# Tuning a nanobody against a DUF3343 domain-containing protein

The target was a DUF3343 domain-containing protein from Bacillota.

Target sequence: MNRYIATFYTHLSALLSFQALQNADIPVRMLPVPRTLSSSCGTCVQFSAETDCRALLDTDTEAIYLAGTTGYILLWRSET

Starting nanobody, numbered sequentially along the chain: EVQLVESGGGLVQAGGSLRLSCVASGIDVEEHLLAWYRQPPGNERDWVATIYREYILYADSVKGRFTVSRDNAKNTLYLQMNSLEPEDTATYYCWDNDDDIWGQGTLVTVSS

Backbone model:
Amino acid sequence: MNRYIATFYTHLSALLSFQALQNADIPVRMLPVPRTLSSSCGTCVQFSAETDCRALLDTDTEAIYLAGTTGYILLWRSET
Amino acid sequence: EVQLVESGGGLVQAGGSLRLSCVASGIDVEEHLLAWYRQPPGNERDWVATIYREYILYADSVKGRFTVSRDNAKNTLYLQMNSLEPEDTATYYCWDNDDDIWGQGTLVTVSS
């Protein structure tokens, strides 16, 4: 199990992604974006899964990070 | 200046109900992503519920027991808490995501 954080361009994308992860029985929380990360939207989702679950996240997902004990590792960022 | 002021906290017996209020100034509550968080004694602040326009989402631990609403005329966000359990004991905060502003918190203590 890995811990991920996804950031979004909009509040709506964060809410839709939270719902999709929850509906898939993936442990997920809504959080303020950690201060060490920057984001277009101040709300992120933190989830625990075997994969980064990109297919479940809304199309307006900005970035996906792997959350470690000491920091975050960027795994993917949208191309714009 | 954006301000959020929570109220309505207190001591309540398990199984009881309590309604919290968050009065906002400097924003329109209907246009911002607003959330309730709680911080149990000695623990991290945990997400409780979010309201944004017509969308309302709840943490699994409170789903079916807590209800978020807002009164746009009073610019106020509410948290109705029913069937309270000792595990609901916490300081409850409202948060304005758009401005990254927290209220001062209101303490809820649920006795067994």
């Amino acid at each position: 199990m890995n811990r991920y954080i996804a950031t979004f361009y909009t509040h709506l994308s964060a809410l839709l992604s939270f719902q999709a992860l929850q509906n898939a029985d993936i442990p997920v929380r809504m959080l303020p974006v950690p201060r060490t990360l920057s984001s277009s939207c101040g709300t992120c989702v933190q989830f625990s899964a075997e994969t980064d679950c990109r297919a479940l996240l809304d199309t307006d997902t900005e970035a996906i990070y792997l959350a470690g004990t000491t920091g975050y590792i960027l795994l993917w960022r949208s191309e714009t | 200046e954006v301000q959020l002021v929570e109220s309505g906290g207190g001591l309540v017996q398990a199984g009881g109900s309590l309604r919290l209020s968050c009065v906002a100034s400097g924003i329109d509550v209907e246009e911002h992503l607003l959330a309730w968080y709680r911080q149990p004694p000695g623990n991290e602040r945990d997400w409780v519920a979010t309201i944004y326009r017509e969308y309302i989402l709840y943490a699994d631990s409170v789903k079916g027991r807590f209800t978020v609403s807002r009164d746009n005329a009073k610019n106020t966000l509410y948290l109705q808490m029913n069937s309270l359990e000792p595990e609901d004991t916490a300081t409850y905060y409202c948060w304005d995501n758009d401005d990254d502003i927290w209220g001062q918190g209101t303490l809820v203590t649920v006795s067994s």

All structures and binding effects described here came from computation, and none was measured in a laboratory.

## CDR3 near the target's His11 and Arg35

The predicted change in binding for the first candidate, D98K, was a decrease. In the starting design, Asp98 in the nanobody's CDR3 loop hydrogen-bonded to the target's His11 and rested against it. With lysine there, the complex could not be modelled reliably. A short carboxylate can accept a hydrogen bond from histidine, and the long, positive lysine probably could not fill that role. The starting design remained the template, the best design so far and the base for the next substitution.

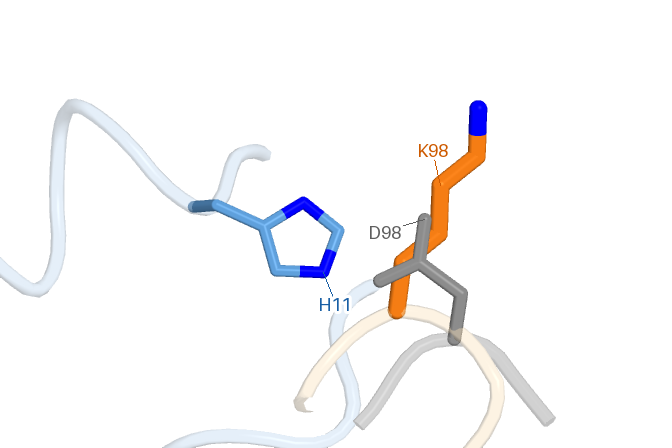
D98K beside the target's His11, with the old side chain in gray, the new one in orange and the target in blue. The close-ups each come from a single predicted structure, whose polar contacts are dashed; the discussion ignores those that don't recur across predictions.

D100E is worth a look because it was predicted to improve binding greatly. Asp100, also in CDR3, had formed a salt bridge with the target's Arg35, whereas the longer glutamate made no lasting contact with the target. New packing appeared elsewhere: the nanobody's Trp47 met the target's Arg29, and its Thr50 and Leu57 met the target's Met30. Giving up the salt bridge may have let the nanobody settle more closely against that strand. This candidate became the template.

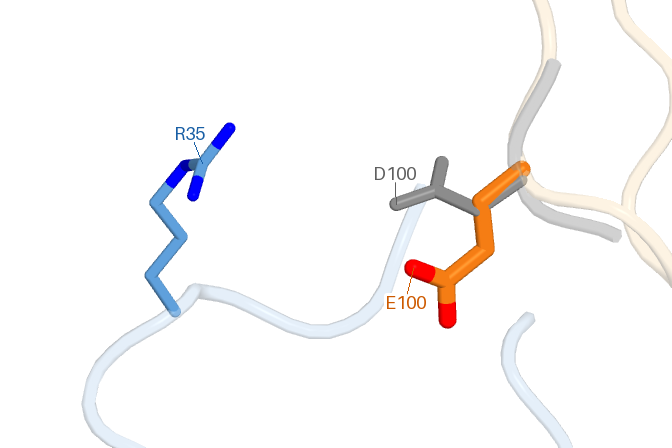
D100E in close-up, with the target's Arg35.

## CDR2 along the target's helix

The model suggested that Y52V left affinity far lower than before. Tyr52 in CDR2 had lain against His11 and Leu15, a helical turn apart on the target, and the valine version found no dependable binding position. Valine is hydrophobic but short, so it probably could not cover both residues as the broad tyrosine ring had. Tyr52 stayed.

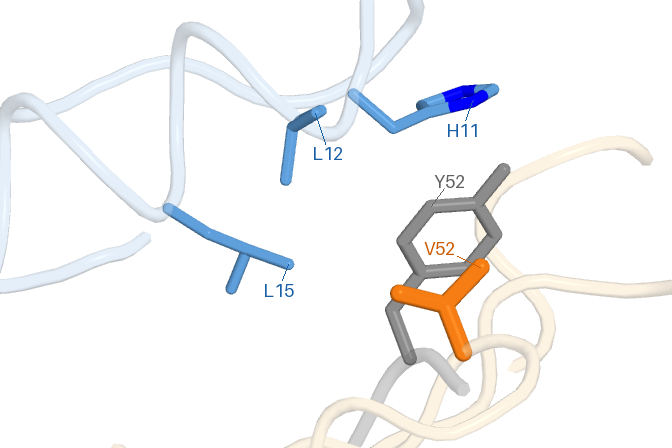
Y52V alongside the target's His11, Leu12 and Leu15.

Checked in silico, T50L looked like a major downgrade. The template's Thr50, in CDR2, packed against the target's Met30, but with leucine the placement of the whole nanobody became uncertain. Leucine would ordinarily be a good partner for methionine, so the likely problem was room: a bulkier side chain may have held the two surfaces apart. The substitution was dropped.

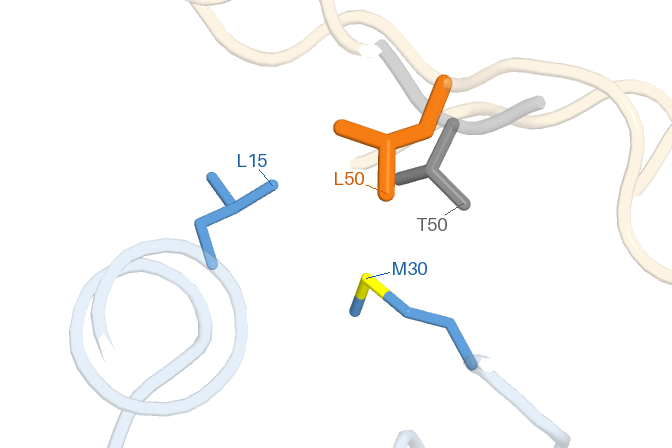
T50L with the target's Leu15 and Met30.

For Y52M, the computed change in binding was a steep decrease. Methionine has more reach than valine, yet replacing the tyrosine that covered the target's His11 and Leu15 again left no trustworthy complex. Length and hydrophobicity were apparently not enough, perhaps because a flexible chain lacks the flat, rigid face of a ring. The template kept its tyrosine.

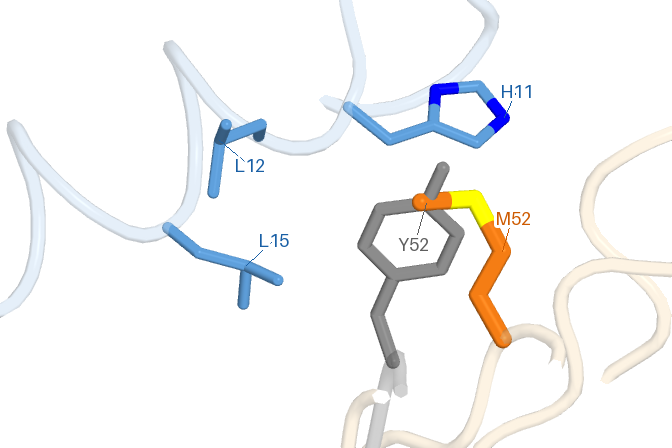
Y52M next to His11, Leu12 and Leu15 of the target.

## Aromatic side chains in CDR3 and CDR2

W95H merits attention because it was predicted to impair binding severely. Trp95 in CDR3 sat against the target's Pro32. Histidine kept that contact, and the nanobody's Asn97 gained packing with the target's Thr43, but other parts of the interface loosened. The nanobody's Trp47, Thr50 and Trp102 lost their packing with the target's Arg29, Met30 and Pro32, respectively. Proline rings stack well on aromatic faces, and the large indole may also have supported the surrounding fit in a way the smaller, more polar histidine could not. Trp95 was retained.

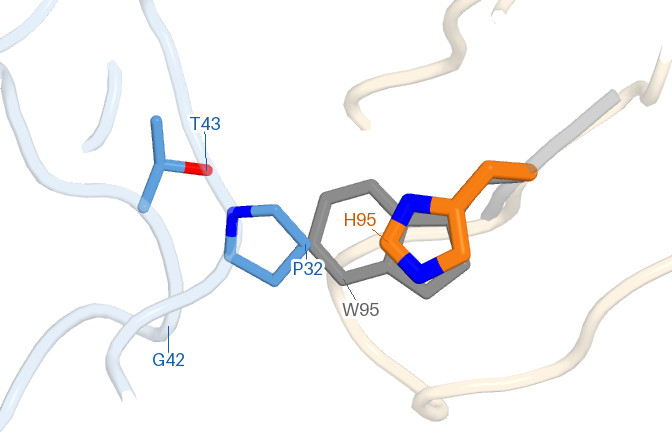
W95H with the target's Pro32, Gly42 and Thr43.

According to the model, Y52H left affinity far below the template's. Histidine preserved an aromatic ring where the nanobody's Tyr52 had met the target's His11 and Leu15, but no convincing complex emerged. Together with valine and methionine, this suggested that the site needed a ring that was both large and mostly hydrophobic. The template was unchanged.

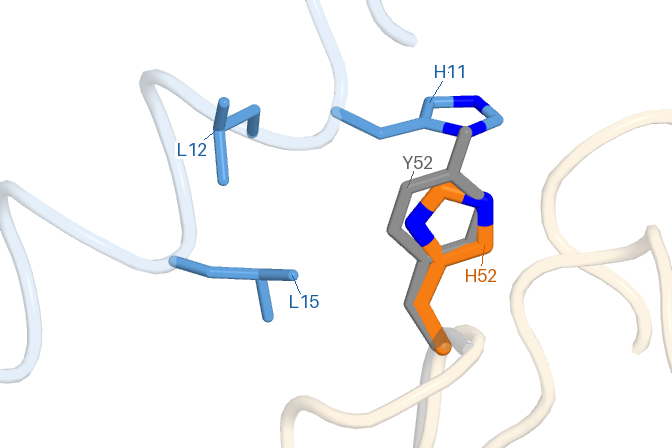
Y52H laid onto the template's pose, with the target's His11, Leu12 and Leu15.

In silico, Y58K looked like a wash. Tyr58 in CDR2 hydrogen-bonded to the target's Gln22 through its backbone, and lysine did the same. A bond made by the main chain need not depend on the side chain, which probably explains why such a large chemical change mattered so little. With no clear gain, it was not carried forward.

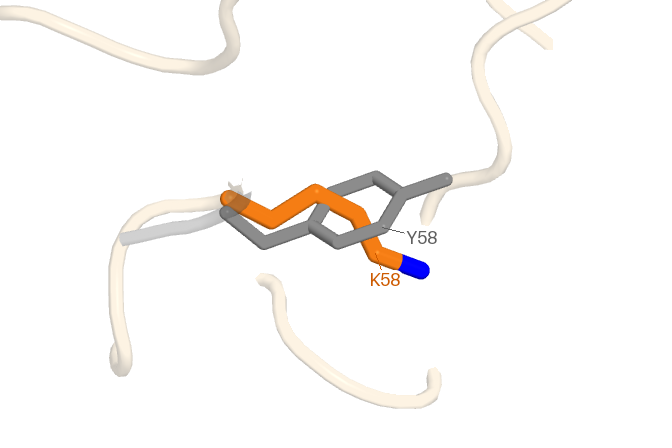
Y58K in close-up, with no target residue near enough to be drawn.

The predicted effect of D98F on binding was a large decrease. Phenylalanine removed the hydrogen bond between the nanobody's Asp98 and the target's His11, and the model could no longer place the nanobody with confidence. An aromatic ring can stack on histidine, but neither this ring nor the earlier lysine replaced the aspartate, which pointed to a need for a compact hydrogen-bond acceptor. Asp98 stayed.

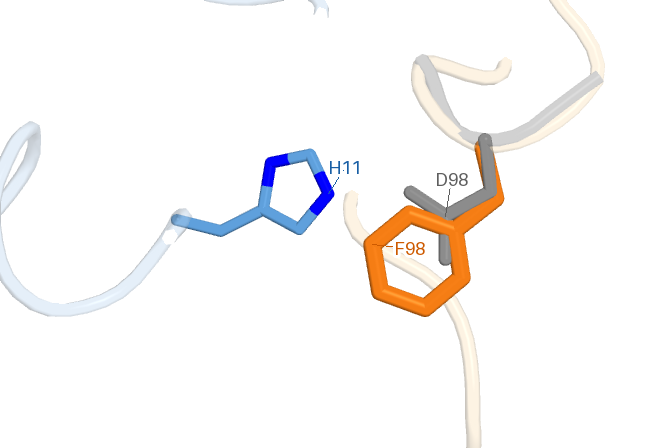
D98F beside the target's His11.

## Leucines in CDR2 and CDR1

L57V deserves a look because it was expected to strengthen binding substantially. Leu57 in CDR2 packed against Leu15, Phe18 and Gln19 on the target's helix and Met30 on its strand. Valine kept all of these partners, and the nanobody's Thr50 now also reached the target's Leu15. The shorter side chain may have let CDR2 sit closer to the helix while still covering this largely hydrophobic patch. This candidate became the template, carrying D100E and L57V.

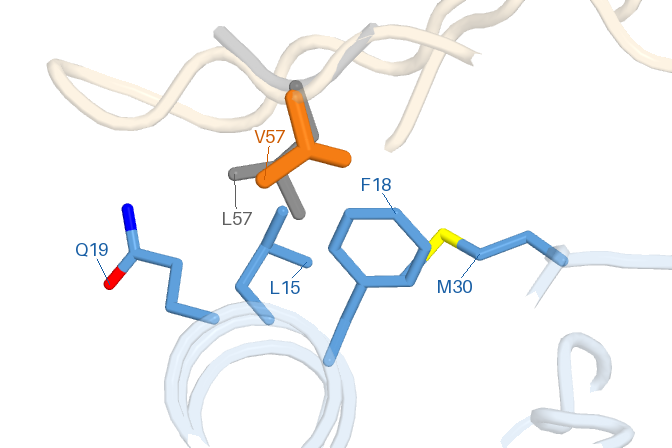
L57V among the target's Leu15, Phe18, Gln19 and Met30.

The model suggested that L33V left affinity much lower than before. Leu33 in CDR1 touched both His11 and Thr43 of the target, and with valine the complex had no well-defined arrangement. Leucine's extra reach was probably needed to span the helix and the nearby strand. The same swap had thus given opposite predictions at positions 57 and 33, and only the former was kept.

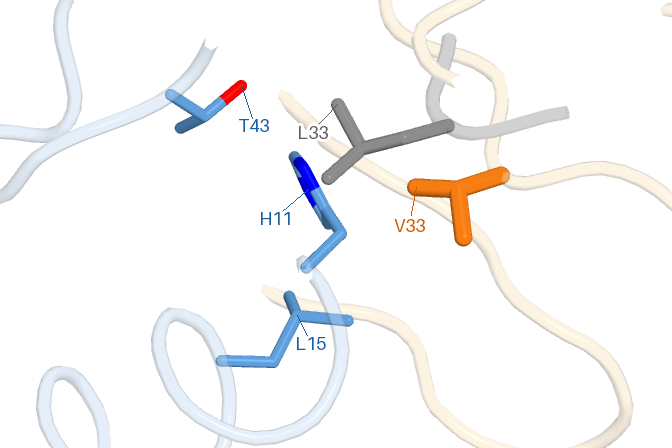
L33V with the target's His11, Leu15 and Thr43.

## Acidic residues in CDR1 and CDR2

Tested computationally, E31D came out about even with the template. Neither Glu31 in CDR1 nor the aspartate replacing it held a stable contact with the target. Shortening an unengaged side chain while keeping its charge presumably gave the interface little to respond to, and Glu31 remained.

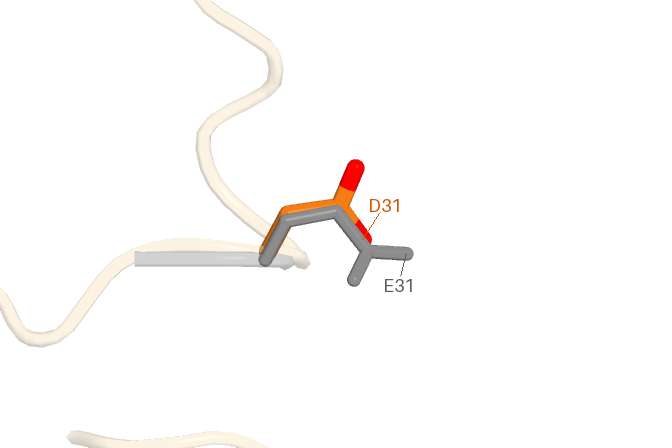
E31D in close-up, with no target residue within drawing range.

For D28A, the predicted change in binding was essentially none. This CDR1 substitution removed a negative charge altogether, but position 28 made no persistent contact with the target as either aspartate or alanine. Its charge appeared to contribute little, and the template stayed as it was.

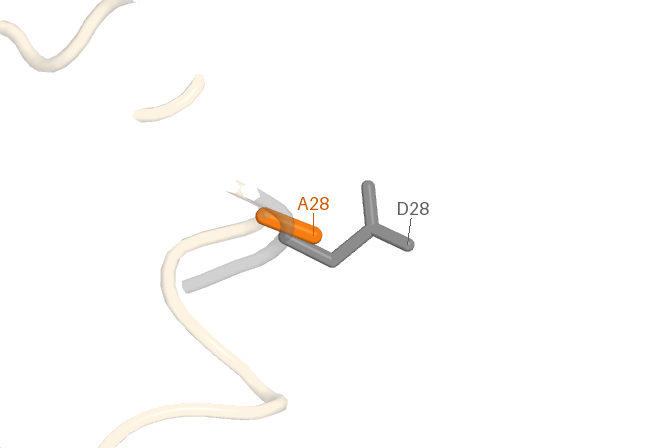
D28A in close-up, with no target residue close enough to appear.

E54D is worth noting because it hardly moved predicted binding. Position 54 in CDR2 did not steadily engage the target with either acid. The nanobody's neighbouring Tyr55 picked up packing against the target's Leu16, but that addition brought no clear overall benefit. The substitution was not adopted.

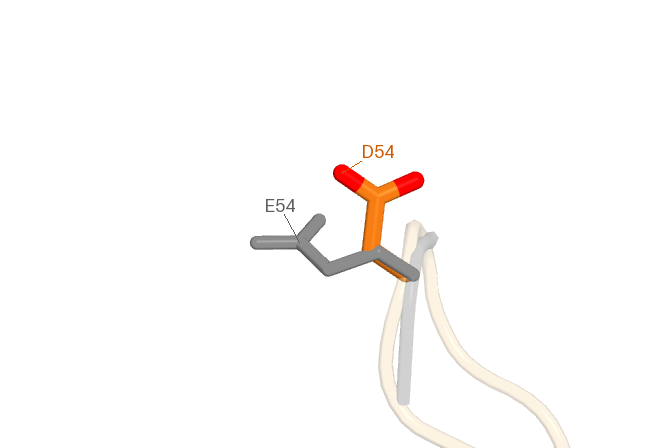
E54D in close-up, with no target residue near enough to be shown.

## Around the target's His11, Gly42 and Thr43

The model put affinity with D98P far below that of the template. Proline only grazed the target's His11 and could not make the hydrogen bond that Asp98 had supplied. The nanobody's Asn97 shifted its hydrogen bonding from the target's Thr43 to His11 and packed against that histidine. The nanobody's Trp95 gained contact with the target's Thr43, while its Val57 lost the target's Met30. This rearrangement apparently did not compensate for the missing aspartate, and proline's rigid backbone may have added strain. Asp98 was kept.

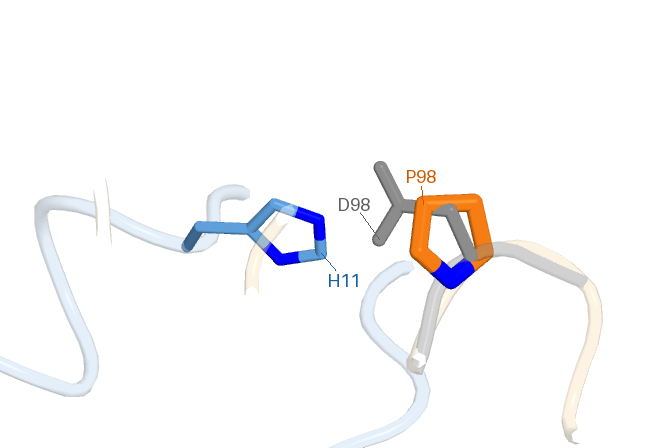
D98P next to the target's His11.

Checked in silico again, now on the template containing Val57, Y52M still looked like a major downgrade. The nanobody's Tyr52 had packed against the target's His11 and Leu15, and methionine once more yielded no reliable complex. The change at position 57 had evidently not made the ring dispensable, so Tyr52 remained.

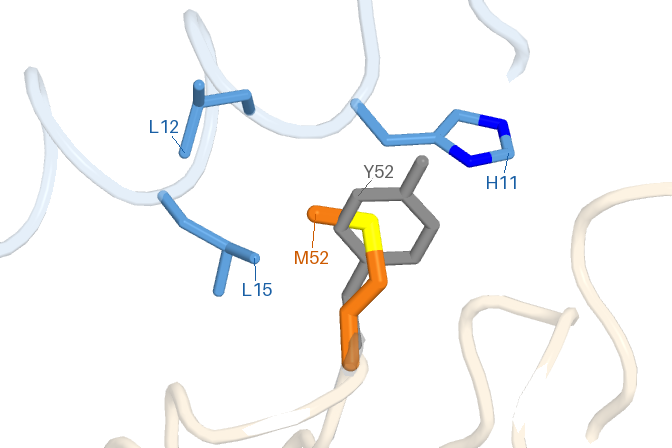
Y52M in the Val57 template, with the target's His11, Leu12 and Leu15.

The computed change in binding for N97G was an increase. Asn97 in CDR3 had packed against the target's Gly42 and hydrogen-bonded to Thr43, including its backbone. Glycine gave up those bonds and merely brushed the target's His11 and Gly42. Elsewhere, the nanobody's Tyr52, Tyr55 and Trp95 gained packing with the target's Leu12, Leu16 and Gly42, respectively. The nanobody's Val57 lost contact with the target's Met30, and its Lys63 lost a hydrogen bond to the target's Gln22. Removing the side chain may have given the loop room and flexibility, letting the aromatic residues settle in well enough to outweigh those losses. This candidate became the template.

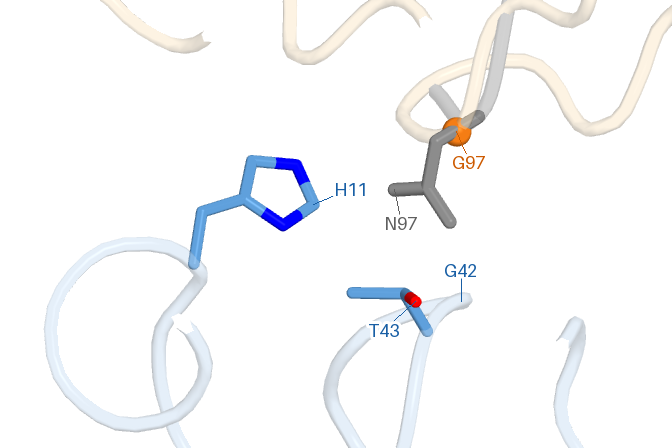
N97G with the target's His11, Gly42 and Thr43.

## CDR2 near the target's Leu12 and Leu16

Y55M is worth a look because it left predicted binding about where it was. Tyr55 in CDR2 had covered the target's Leu12, Leu15 and Leu16. Methionine kept Leu15 and traded the other leucines for the target's Gln19, while the nanobody's Thr50 lost contact with the target's Leu15. Unlike position 52, this site seemed able to accept a flexible hydrophobic chain in place of a ring. It offered no clear advantage, so Tyr55 stayed.

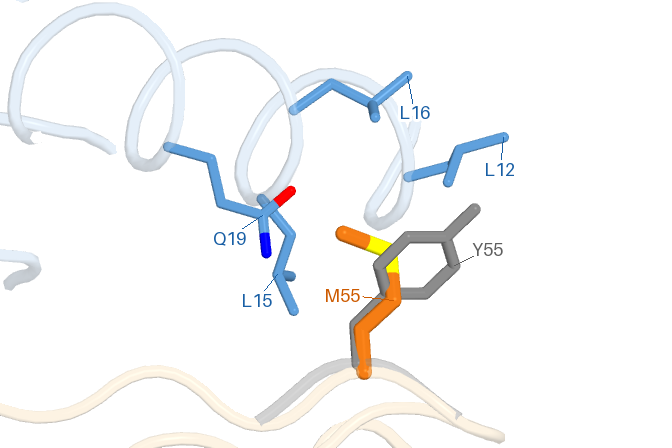
Y55M along the target's Leu12, Leu15, Leu16 and Gln19.

## What this target asks of a binder

The best design carried D100E, L57V and N97G. It was predicted to bind far better than the starting nanobody, and its interface was modelled with confidence.

Final sequence: EVQLVESGGGLVQAGGSLRLSCVASGIDVEEHLLAWYRQPPGNERDWVATIYREYIVYADSVKGRFTVSRDNAKNTLYLQMNSLEPEDTATYYCWDGDDEIWGQGTLVTVSS

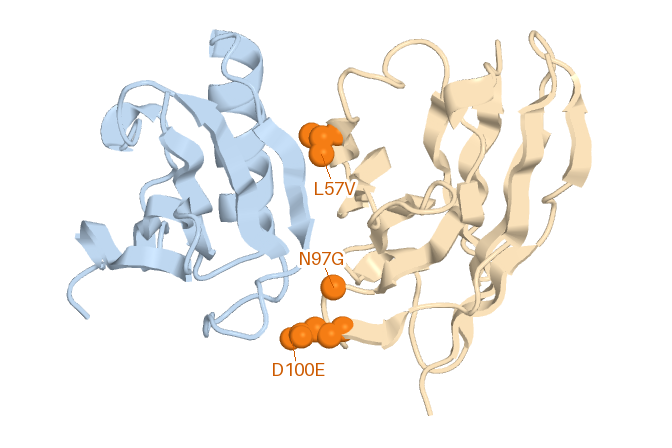
The whole final complex, with the target in pale blue, the nanobody in pale orange and the side chains that differ from the start as orange spheres.

The predictions favored a close fit around the target's His11 and Leu15. On the nanobody, that meant a large aromatic ring at Tyr52, leucine's reach at Leu33 and a compact hydrogen-bond acceptor at Asp98. Further along the helix, they favored the small hydrophobic Val57 against the target's Leu15, Phe18 and Gln19, with the compact Thr50 between the target's Leu15 and Met30. The nanobody's Trp95 supplied a broad face for the target's Pro32, Gly42 and Thr43.

Framework residues of the nanobody completed the modelled interface, although none was varied. Tyr37 and Trp102 packed against the target's Pro32, and Trp47 against its Phe18, Arg29 and Met30. The nanobody's Asp46 formed a salt bridge with the target's Arg29, and its Asp60 hydrogen-bonded to the target's Gln22.

The predictions argued against shrinking the nanobody's side chains at 33, 52 or 95, adding bulk at 50, or replacing Asp98. They tolerated the substitutions tried at 28, 31, 54, 55 and 58. They also favored glycine at 97 and glutamate at 100, even though each gave up direct polar contact with the target. Here, a hydrogen bond or salt bridge could be worth trading when the surrounding packing improved.